The target is bacterial thioredoxin: MSDKIANLTNDTFKSTISSATPTLVDFWAPWCGPCKAIAPILEELATELDGKVKITKVNVDDNDAISAEYGIRAIPTMLLFKGGQLVEQFVGMQPKASLKEKLLAKI

The starting nanobody, numbered sequentially along its chain, is: QVQLQESGGGLVQAGGSLRLSCAASGRTFLTYATGWFRQAPGKEREFVTAINWGSGSTNYADSVKGRFTISRDNAKNTAYLQMNSLKPEDTAVYYCAGTASVTYGSEEDYGYWGQGTQVTVSS

Co-folded model of the target and the binder:
Amino acid sequence: MSDKIANLTNDTFKSTISSATPTLVDFWAPWCGPCKAIAPILEELATELDGKVKITKVNVDDNDAISAEYGIRAIPTMLLFKGGQLVEQFVGMQPKASLKEKLLAKI
Amino acid sequence: QVQLQESGGGLVQAGGSLRLSCAASGRTFLTYATGWFRQAPGKEREFVTAINWGSGSTNYADSVKGRFTISRDNAKNTAYLQMNSLKPEDTAVYYCAGTASVTYGSEEDYGYWGQGTQVTVSS
């Protein structure tokens, strides 16, 4: 787990997604196999997109209010925010190149 | 924070039928699929069947195909396992399990577990 990827909680979520820097939020759980499989991809992207897209995570077992607000029913699910506005959703496994291209297109 | 409660277990003669229920409560929006697993004495817990809550897609272990049917009632947040043509080798503790994971074919995919219900099939 890279120190470039912040773990957001109910207390830090709103301020983080309101940043001028676009913020990707990965909804995950420790028991979720596909969530663990995408984690290395997100760590690579956190380095490659440093300063352009902030990559963060929300553990759904610890932060149910956030998950409920955005209707997260399946994991992994990633939400992209710009200035507090949800601008894109990615459900399930995502190839690194496809995810990177889509993120860059939305910043 | 999904709670799962199995019911419907018991003793039944070989060739008979039982219907198990798995009622979900709490944050049921975190249940993308529900699976049934079973553990016979001295054996490892094994996958029996799973159903996707949205699509209704199902998957079955080979040992139960044609005899067991999984279904769900979205309004009641309840999944059912209809077990027909029961055999003594079906004797086990049956567990329902829930997951939000987009994959749900193995035990490691499930984050929420019931306490289990005993099914005993006598000859």

All structures and binding effects described here are computed predictions, and none is a measurement.

## Variant 1

What happens when the binder's CDR3 loop changes threonine 103 to tyrosine and glycine 111 to alanine?

Result: Computed binding goes down, and the starting sequence remains the working design. Thr103 rests against the target's Pro34, while Gly111 only grazes its Trp31. Both replacements add bulk, but the variant has no reliable pose to show how they fit.

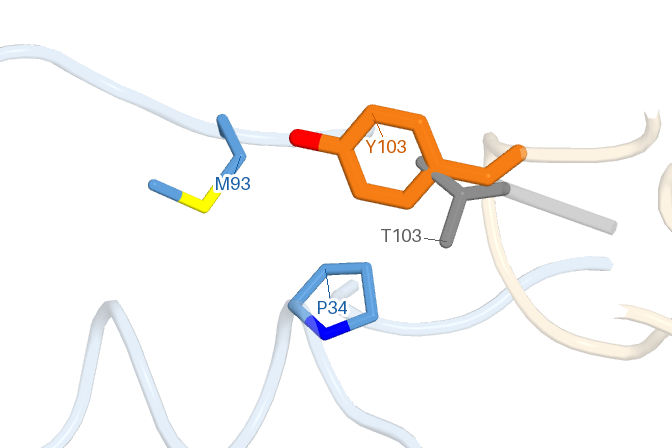
Threonine 103 to tyrosine near target Pro34 and Met93, with the old side chain gray, the new one orange and target residues blue. Throughout, dashed lines are the polar contacts of just the one model drawn; the discussion ignores those that don't recur across predictions.

## Variant 2

What if threonine 103 to tyrosine is paired with threonine 31 to isoleucine in CDR1?

Result: Predicted affinity decreases, so neither is kept. The binder's Thr31 has only marginal contact with target Arg73, and isoleucine removes its hydroxyl. The modelled placement is again uncertain, leaving the cause open.

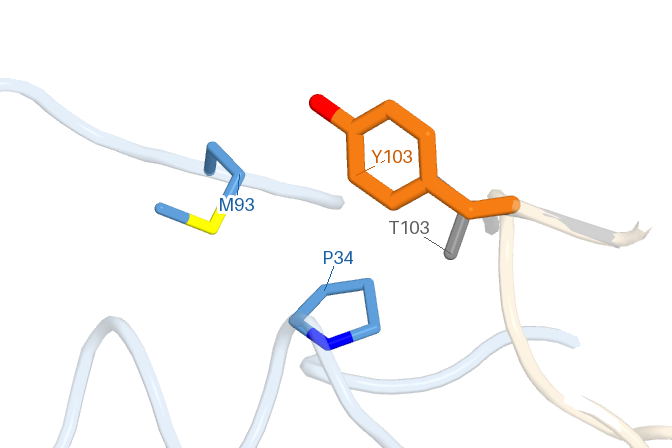
Threonine 103 to tyrosine, overlaid on the earlier pose, near target Pro34 and Met93.

## Variant 3

How does the binder respond to arginine 27 to histidine, threonine 99 to tyrosine, aspartate 109 to tryptophan and glycine 111 to phenylalanine?

Result: Computed binding goes down, and the set is dropped. In the working design, CDR1's Arg27 forms a salt bridge with target Asp64, which the shorter, mostly neutral histidine is unlikely to preserve. The three CDR3 positions skim target Trp31 and may lack room for rings, though no dependable pose confirms this.

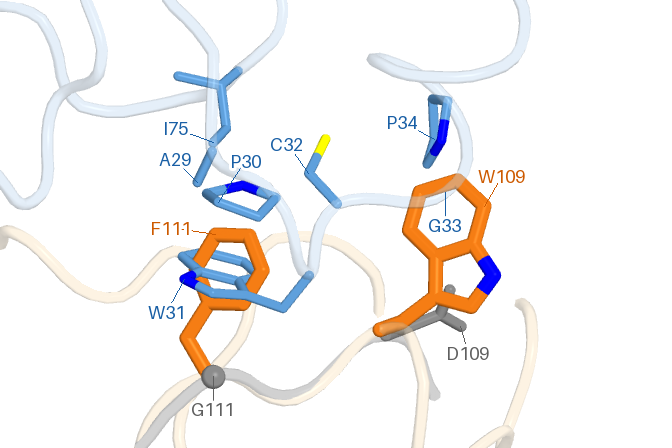
Glycine 111 to phenylalanine and aspartate 109 to tryptophan, overlaid on the earlier pose, near target Trp31 and Pro34.

## Variant 4

What comes of combining threonine 31 to isoleucine, alanine 100 to phenylalanine, threonine 103 to tyrosine and glycine 111 to alanine?

Result: Predicted affinity increases, and this becomes the working design. In CDR3, Ala100 touched only the target's Ile75. Phe100 keeps the backbone hydrogen bond to that residue and also packs against target Trp31, Val60, Ile72, Arg73 and Ala74, a largely nonpolar patch suited to a ring.

Tyr103 extends from target Pro34 to Gly92 and Met93, hydrogen bonding to the Met93 backbone. Ala111 meets target Trp31, while the binder's Ile31 makes no lasting contact. Binder Val102 trades Pro34 and Gly92 for Ala74, and Tyr112 leaves Trp31. The other three mutations appeared in variants 1 and 2, so Phe100 plausibly anchors the combination, although it is not tested alone.

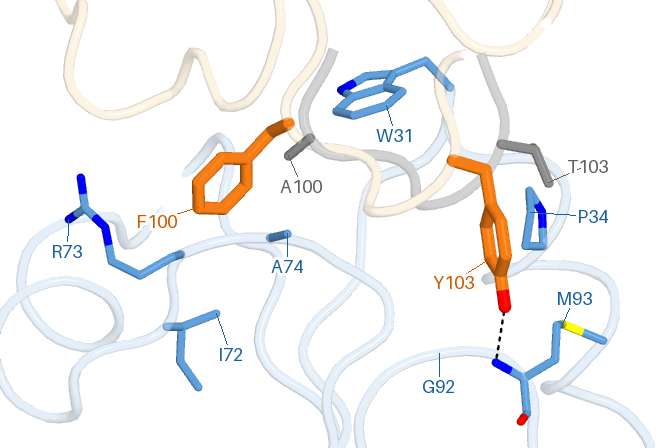
Alanine 100 to phenylalanine and threonine 103 to tyrosine among target Trp31, Pro34, Ile72, Ala74 and Met93.

## Variant 5

What is the effect of arginine 27 to tryptophan, valine 102 to phenylalanine, tyrosine 103 to aspartate and aspartate 109 to phenylalanine?

Result: Computed binding goes down sharply, and all four are discarded. No convincing complex emerges. Tryptophan cannot replace Arg27's salt bridge to target Asp64, and aspartate puts a charge where Tyr103 covered nonpolar Pro34 and Met93; either could contribute.

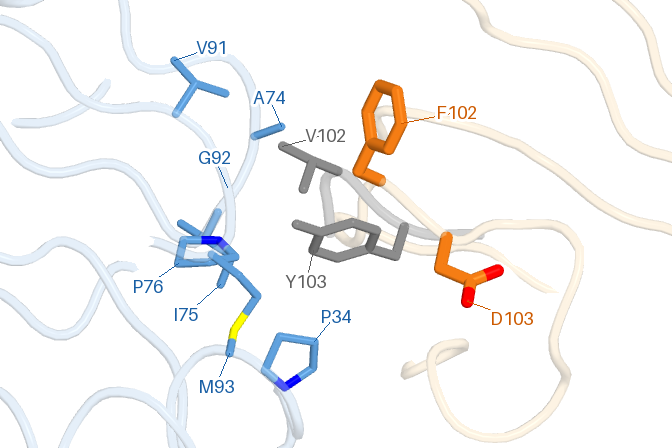
Valine 102 to phenylalanine and tyrosine 103 to aspartate, overlaid on the earlier pose, near target Pro34, Ala74 and Met93.

## Variant 6

How do arginine 27 to alanine, phenylalanine 100 to leucine and alanine 111 to tryptophan fare?

Result: There is a large decrease in predicted affinity, and the working design stands. The pose is uncertain, but the mutations remove the charge facing target Asp64, shrink the central hydrophobic side chain and may crowd target Trp31.

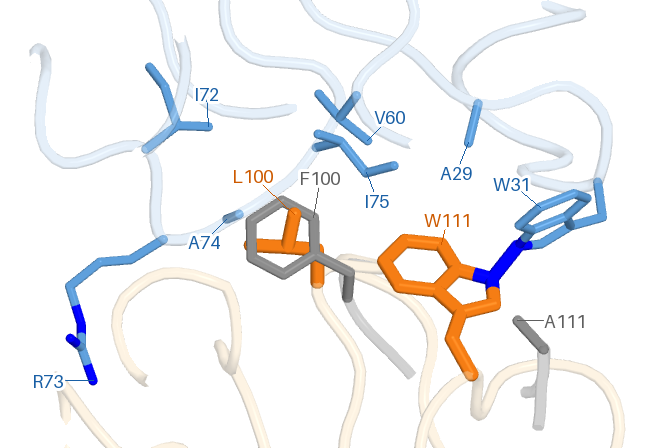
Phenylalanine 100 to leucine and alanine 111 to tryptophan near target Trp31, Val60 and Ile75.

## Variant 7

What about arginine 27 to tyrosine with phenylalanine 100 to asparagine?

Result: Predicted affinity decreases steeply, so the pair is set aside. Tyrosine has no charge for target Asp64, and small, polar asparagine seems a poor match for the patch Phe100 covers. Without a trustworthy pose, both explanations remain inferences.

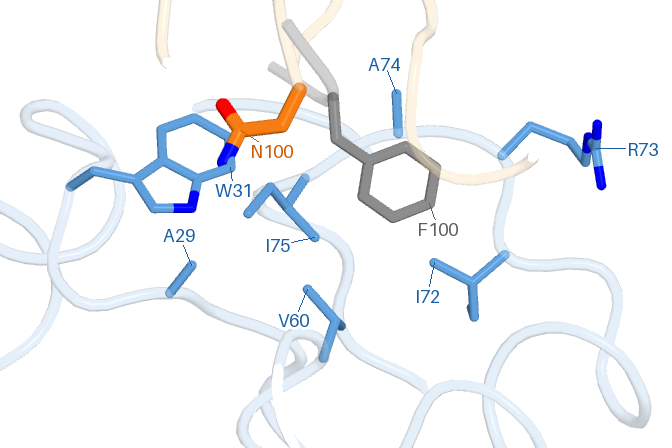
Phenylalanine 100 to asparagine, overlaid on the earlier pose, near target Trp31, Val60 and Ile72.

## Variant 8

What follows from tyrosine 32 to tryptophan in CDR1 and serine 101 to tyrosine in CDR3?

Result: Computed binding goes far down, and neither carries forward. The binder's Tyr32 already lies against target Arg73 and Ala74, and Ser101 against Trp31. Larger side chains may overfill these sites, though the variant cannot be placed with confidence.

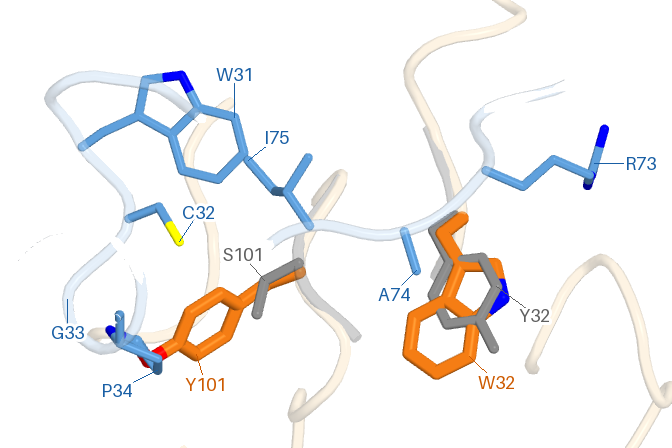
Serine 101 to tyrosine and tyrosine 32 to tryptophan near target Trp31, Arg73 and Ala74.

## Variant 9

What do leucine 30 to serine and valine 102 to leucine do?

Result: Predicted affinity decreases, leaving the working design unchanged. Leu102 keeps valine's contacts with target Ala74 and Ile75 and reaches Pro76 and Val91 too. In CDR1, Ser30 loses Leu30's faint contact with target Val60 and Asp61. These contacts do not readily explain the decline.

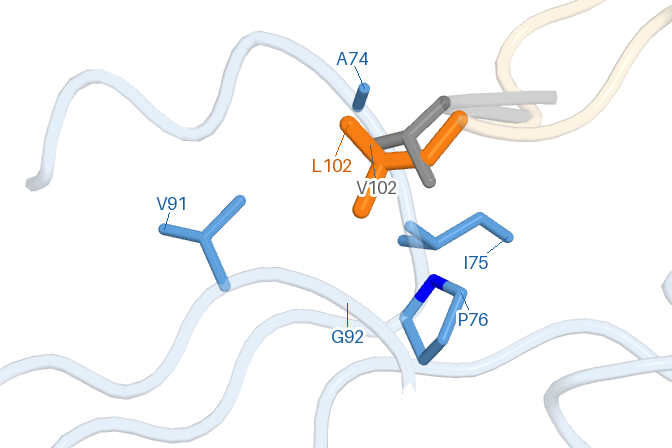
Valine 102 to leucine near target Ala74, Ile75, Pro76 and Val91.

## Variant 10

And if valine 102 to leucine comes with arginine 27 to lysine and glycine 54 to aspartate?

Result: Computed binding goes up, and all three enter the working design. Gly54 in CDR2 had no stable contact, whereas Asp54 forms a salt bridge with target Arg73. Lys27 preserves the bridge to target Asp64 but loses a hydrogen bond to the Asp61 backbone. The longer Leu102 again reaches hydrophobic Val91 on the target. The added charge pair is a plausible contributor, but the three effects cannot be separated.

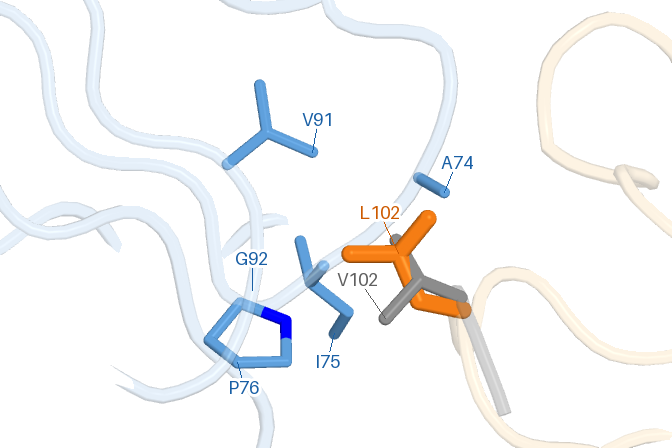
Valine 102 to leucine beside target Ala74, Ile75 and Val91.

## Variant 11

What happens with lysine 27 to arginine, aspartate 54 to isoleucine, phenylalanine 100 to alanine and tyrosine 103 to aspartate?

Result: Predicted affinity decreases greatly, and the variant is dropped. Arginine has paired with target Asp64 before, so suspicion falls on losing the charge opposite Arg73 and the two rings covering the target's nonpolar surface. No reliable pose distinguishes these causes.

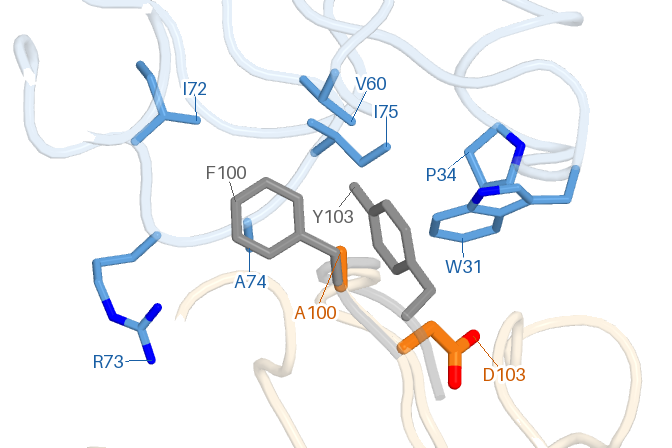
Phenylalanine 100 to alanine and tyrosine 103 to aspartate, overlaid on the earlier pose, near target Trp31, Pro34 and Ile75.

## Variant 12

How does the binder take aspartate 54 to glutamine plus threonine 99 to tyrosine?

Result: Computed binding goes down markedly, so both are rejected and the pose is left uncertain. Neutral glutamine cannot form a salt bridge with target Arg73. Since the binder docked earlier with glycine there, crowding by Tyr99 near target Trp31 may also matter.

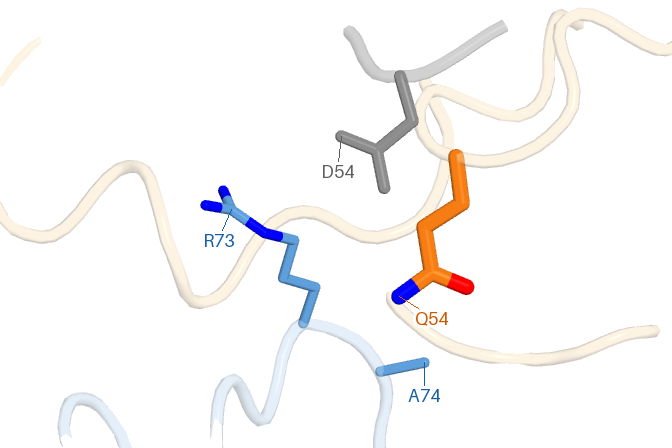
Aspartate 54 to glutamine near target Arg73 and Ala74.

## Variant 13

What is the outcome of phenylalanine 29 to glutamate, tyrosine 32 to leucine, serine 101 to tyrosine and glutamate 108 to phenylalanine?

Result: Predicted affinity decreases sharply, and none is retained. CDR1's Phe29 lies against target Ser67 and Ala68, and Tyr32 against Ala74; both lose their rings. Two new rings replace CDR3 residues near target Trp31. Tyr101 recurs from variant 8, hinting at limited space, but there is no credible pose to check.

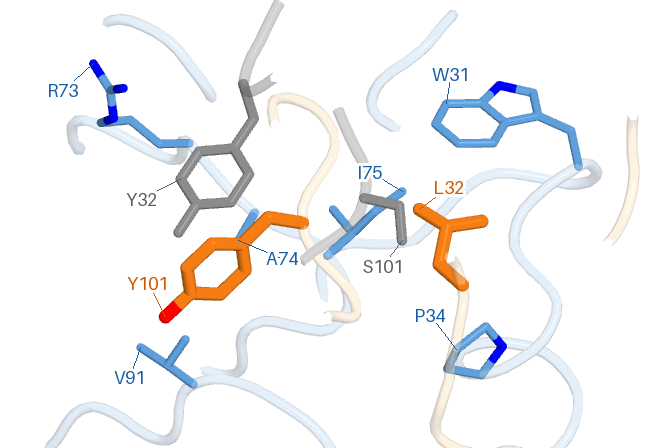
Serine 101 to tyrosine and tyrosine 32 to leucine near target Trp31, Arg73 and Ala74.

## Variant 14

What if phenylalanine 29 to serine accompanies aspartate 109 to methionine?

Result: Computed binding goes up, making this the working design. Asp109 only brushed target Trp31, while flexible, nonpolar Met109 packs against Pro34. Ser29 gives up target Ser67 and Ala68 but keeps the hydrogen bond from its backbone to Arg73, so the ring appears dispensable here.

Elsewhere, binder Lys27 gains a hydrogen bond to the target's Asp61 backbone, Leu30 meets Asp64 and Tyr103 regains Gly92, while Leu102 stops packing against Ile75. The gain could come from either mutation or both.

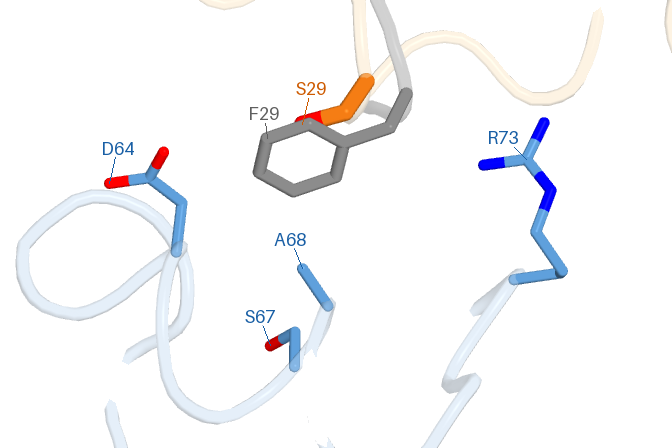
Phenylalanine 29 to serine near target Asp64, Ser67, Ala68 and Arg73.

## Variant 15

What results from phenylalanine 100 to tyrosine, tyrosine 103 to methionine and methionine 109 to tryptophan?

Result: A large decrease in predicted affinity rules the set out. Tyr100 brings a hydroxyl to a mostly hydrophobic site, Met103 lacks the hydroxyl that probably bonds to target Met93, and Trp109 adds bulk by Pro34. With the placement unresolved, any could be responsible.

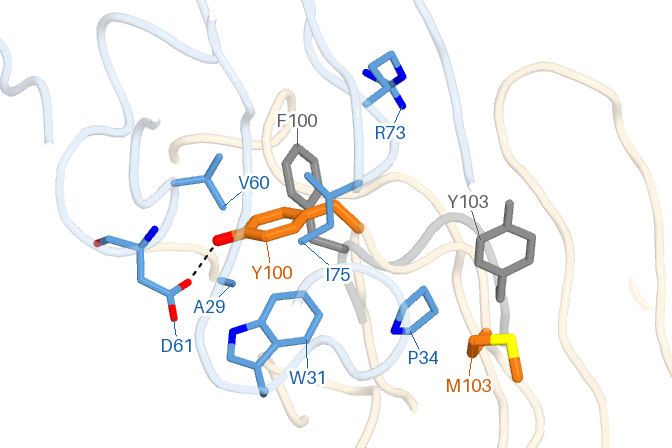
Phenylalanine 100 to tyrosine and tyrosine 103 to methionine near target Trp31, Pro34 and Val60.

## Variant 16

How do leucine 30 to threonine, isoleucine 31 to tyrosine and phenylalanine 100 to glutamine perform?

Result: Computed binding goes down steeply, and the working design holds. Leu30 packs against target Val60 and Asp64, and the binder's Ile31 backbone bonds to Arg73. Polar replacements at 30 and 100 probably weaken hydrophobic packing, though no firm pose is available.

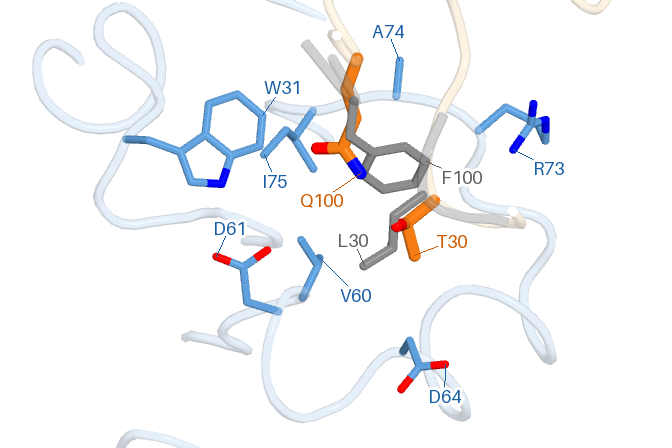
Phenylalanine 100 to glutamine and leucine 30 to threonine, overlaid on the earlier pose, near target Trp31, Val60 and Asp64.

## Variant 17

What about leucine 30 to isoleucine with alanine 111 to valine?

Result: Predicted affinity decreases greatly, and both are discarded. Ile30 loses target Val60 and only grazes Asp64, while Val111 still touches target Trp31. Binder Lys27 loses its hydrogen bond to Asp61, and Tyr103 its contact with Gly92. Both new side chains branch close to the backbone, which may disturb the loops' fit despite their similar chemistry.

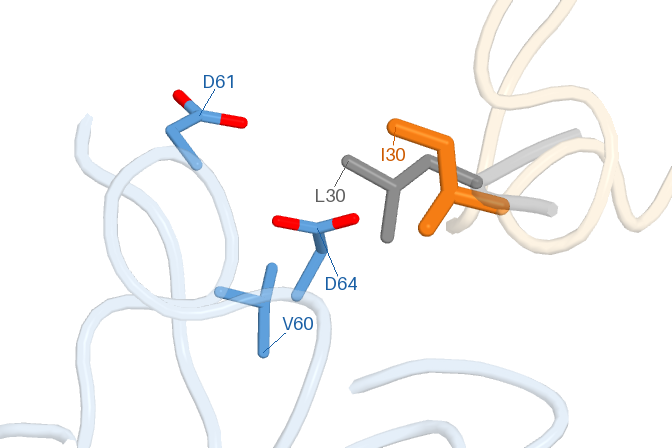
Leucine 30 to isoleucine near target Val60, Asp61 and Asp64.

## Variant 18

What happens on reverting phenylalanine 100 to alanine and alanine 111 to glycine?

Result: Computed binding goes far down, so the reversions are not kept. Ala100 retains target Trp31 and Ile75, including the backbone hydrogen bond, but loses Val60, Ile72, Arg73 and Ala74. Gly111 hardly reaches Trp31. Binder Thr99 and Tyr112 now pack against Trp31, and Tyr112 bonds to target Asp61, yet these apparently cannot replace the lost packing.

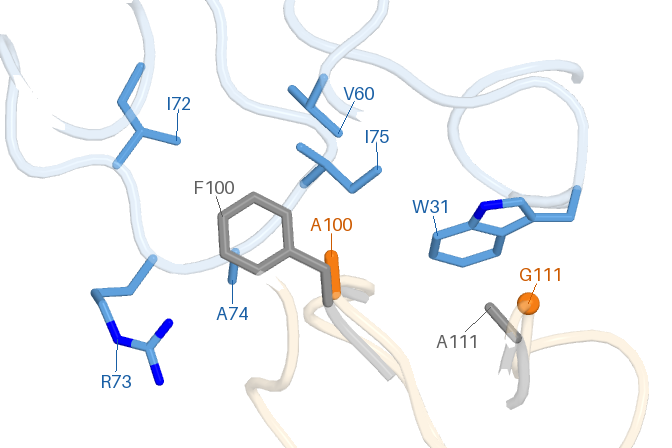
Phenylalanine 100 to alanine and alanine 111 to glycine near target Trp31, Val60, Ile72 and Ile75.

## Variant 19

What is the effect of lysine 27 to arginine, aspartate 54 to alanine, leucine 102 to arginine and tyrosine 103 to histidine?

Result: Predicted affinity decreases sharply, and the variant is dropped. Ala54 cannot pair with target Arg73, Arg102 brings charge to nonpolar Ala74 and Val91, and His103 has less reach toward Met93. These are possible causes only, as the pose is unreliable.

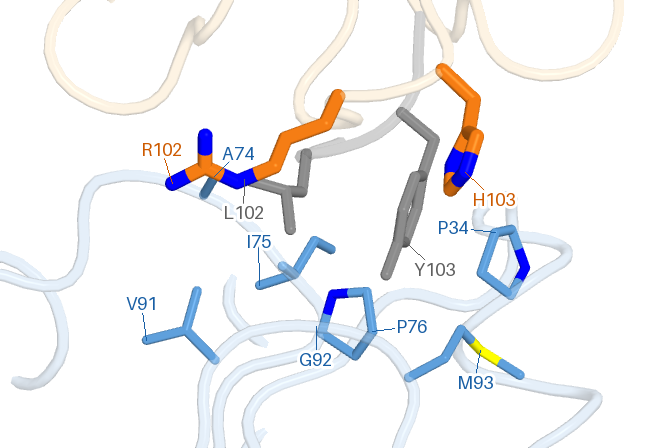
Tyrosine 103 to histidine and leucine 102 to arginine, overlaid on the earlier pose, near target Pro34, Val91 and Met93.

## The overall best design

Variant 14 is the best, with a confidently modelled interface and predicted affinity far above that of the start: QVQLQESGGGLVQAGGSLRLSCAASGKTSLIYATGWFRQAPGKEREFVTAINWDSGSTNYADSVKGRFTISRDNAKNTAYLQMNSLKPEDTAVYYCAGTFSLYYGSEEMYAYWGQGTQVTVSS

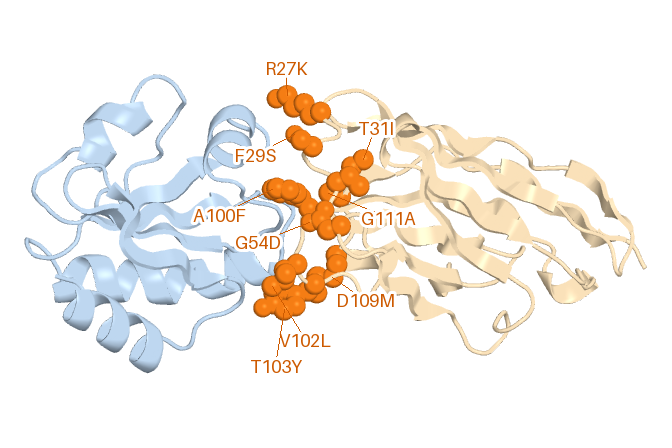
The final complex, with the target pale blue, the binder pale orange and side chains that differ from the start as orange spheres.

## What thioredoxin wants from a binder

The predictions favor a hydrophobic CDR3 whose backbone, at positions 100 and 102, hydrogen bonds to target Ile75. Phenylalanine at 100 covers the patch around target Trp31, Val60 and Ile72. Leucine at 102 reaches Val91, tyrosine at 103 spans Pro34 to Met93, and methionine at 109 adds to the cover on Pro34. Small residues, serine at 101 and alanine at 111, suit the target's Trp31.

Around this core, the predictions favor a positive charge at binder position 27 for target Asp64 and a negative one at 54 for Arg73. CDR1 also supplies Leu30 against target Val60, Tyr32 against Ala74, and backbone hydrogen bonds from 29 and 31 to Arg73.

They disfavor replacing Phe100, putting charges at 102 or 103, removing either salt bridge, adding rings around target Trp31, and combining Ile30 with Val111. Every variant changes several residues, so these preferences are firmer for the combinations than for any single position.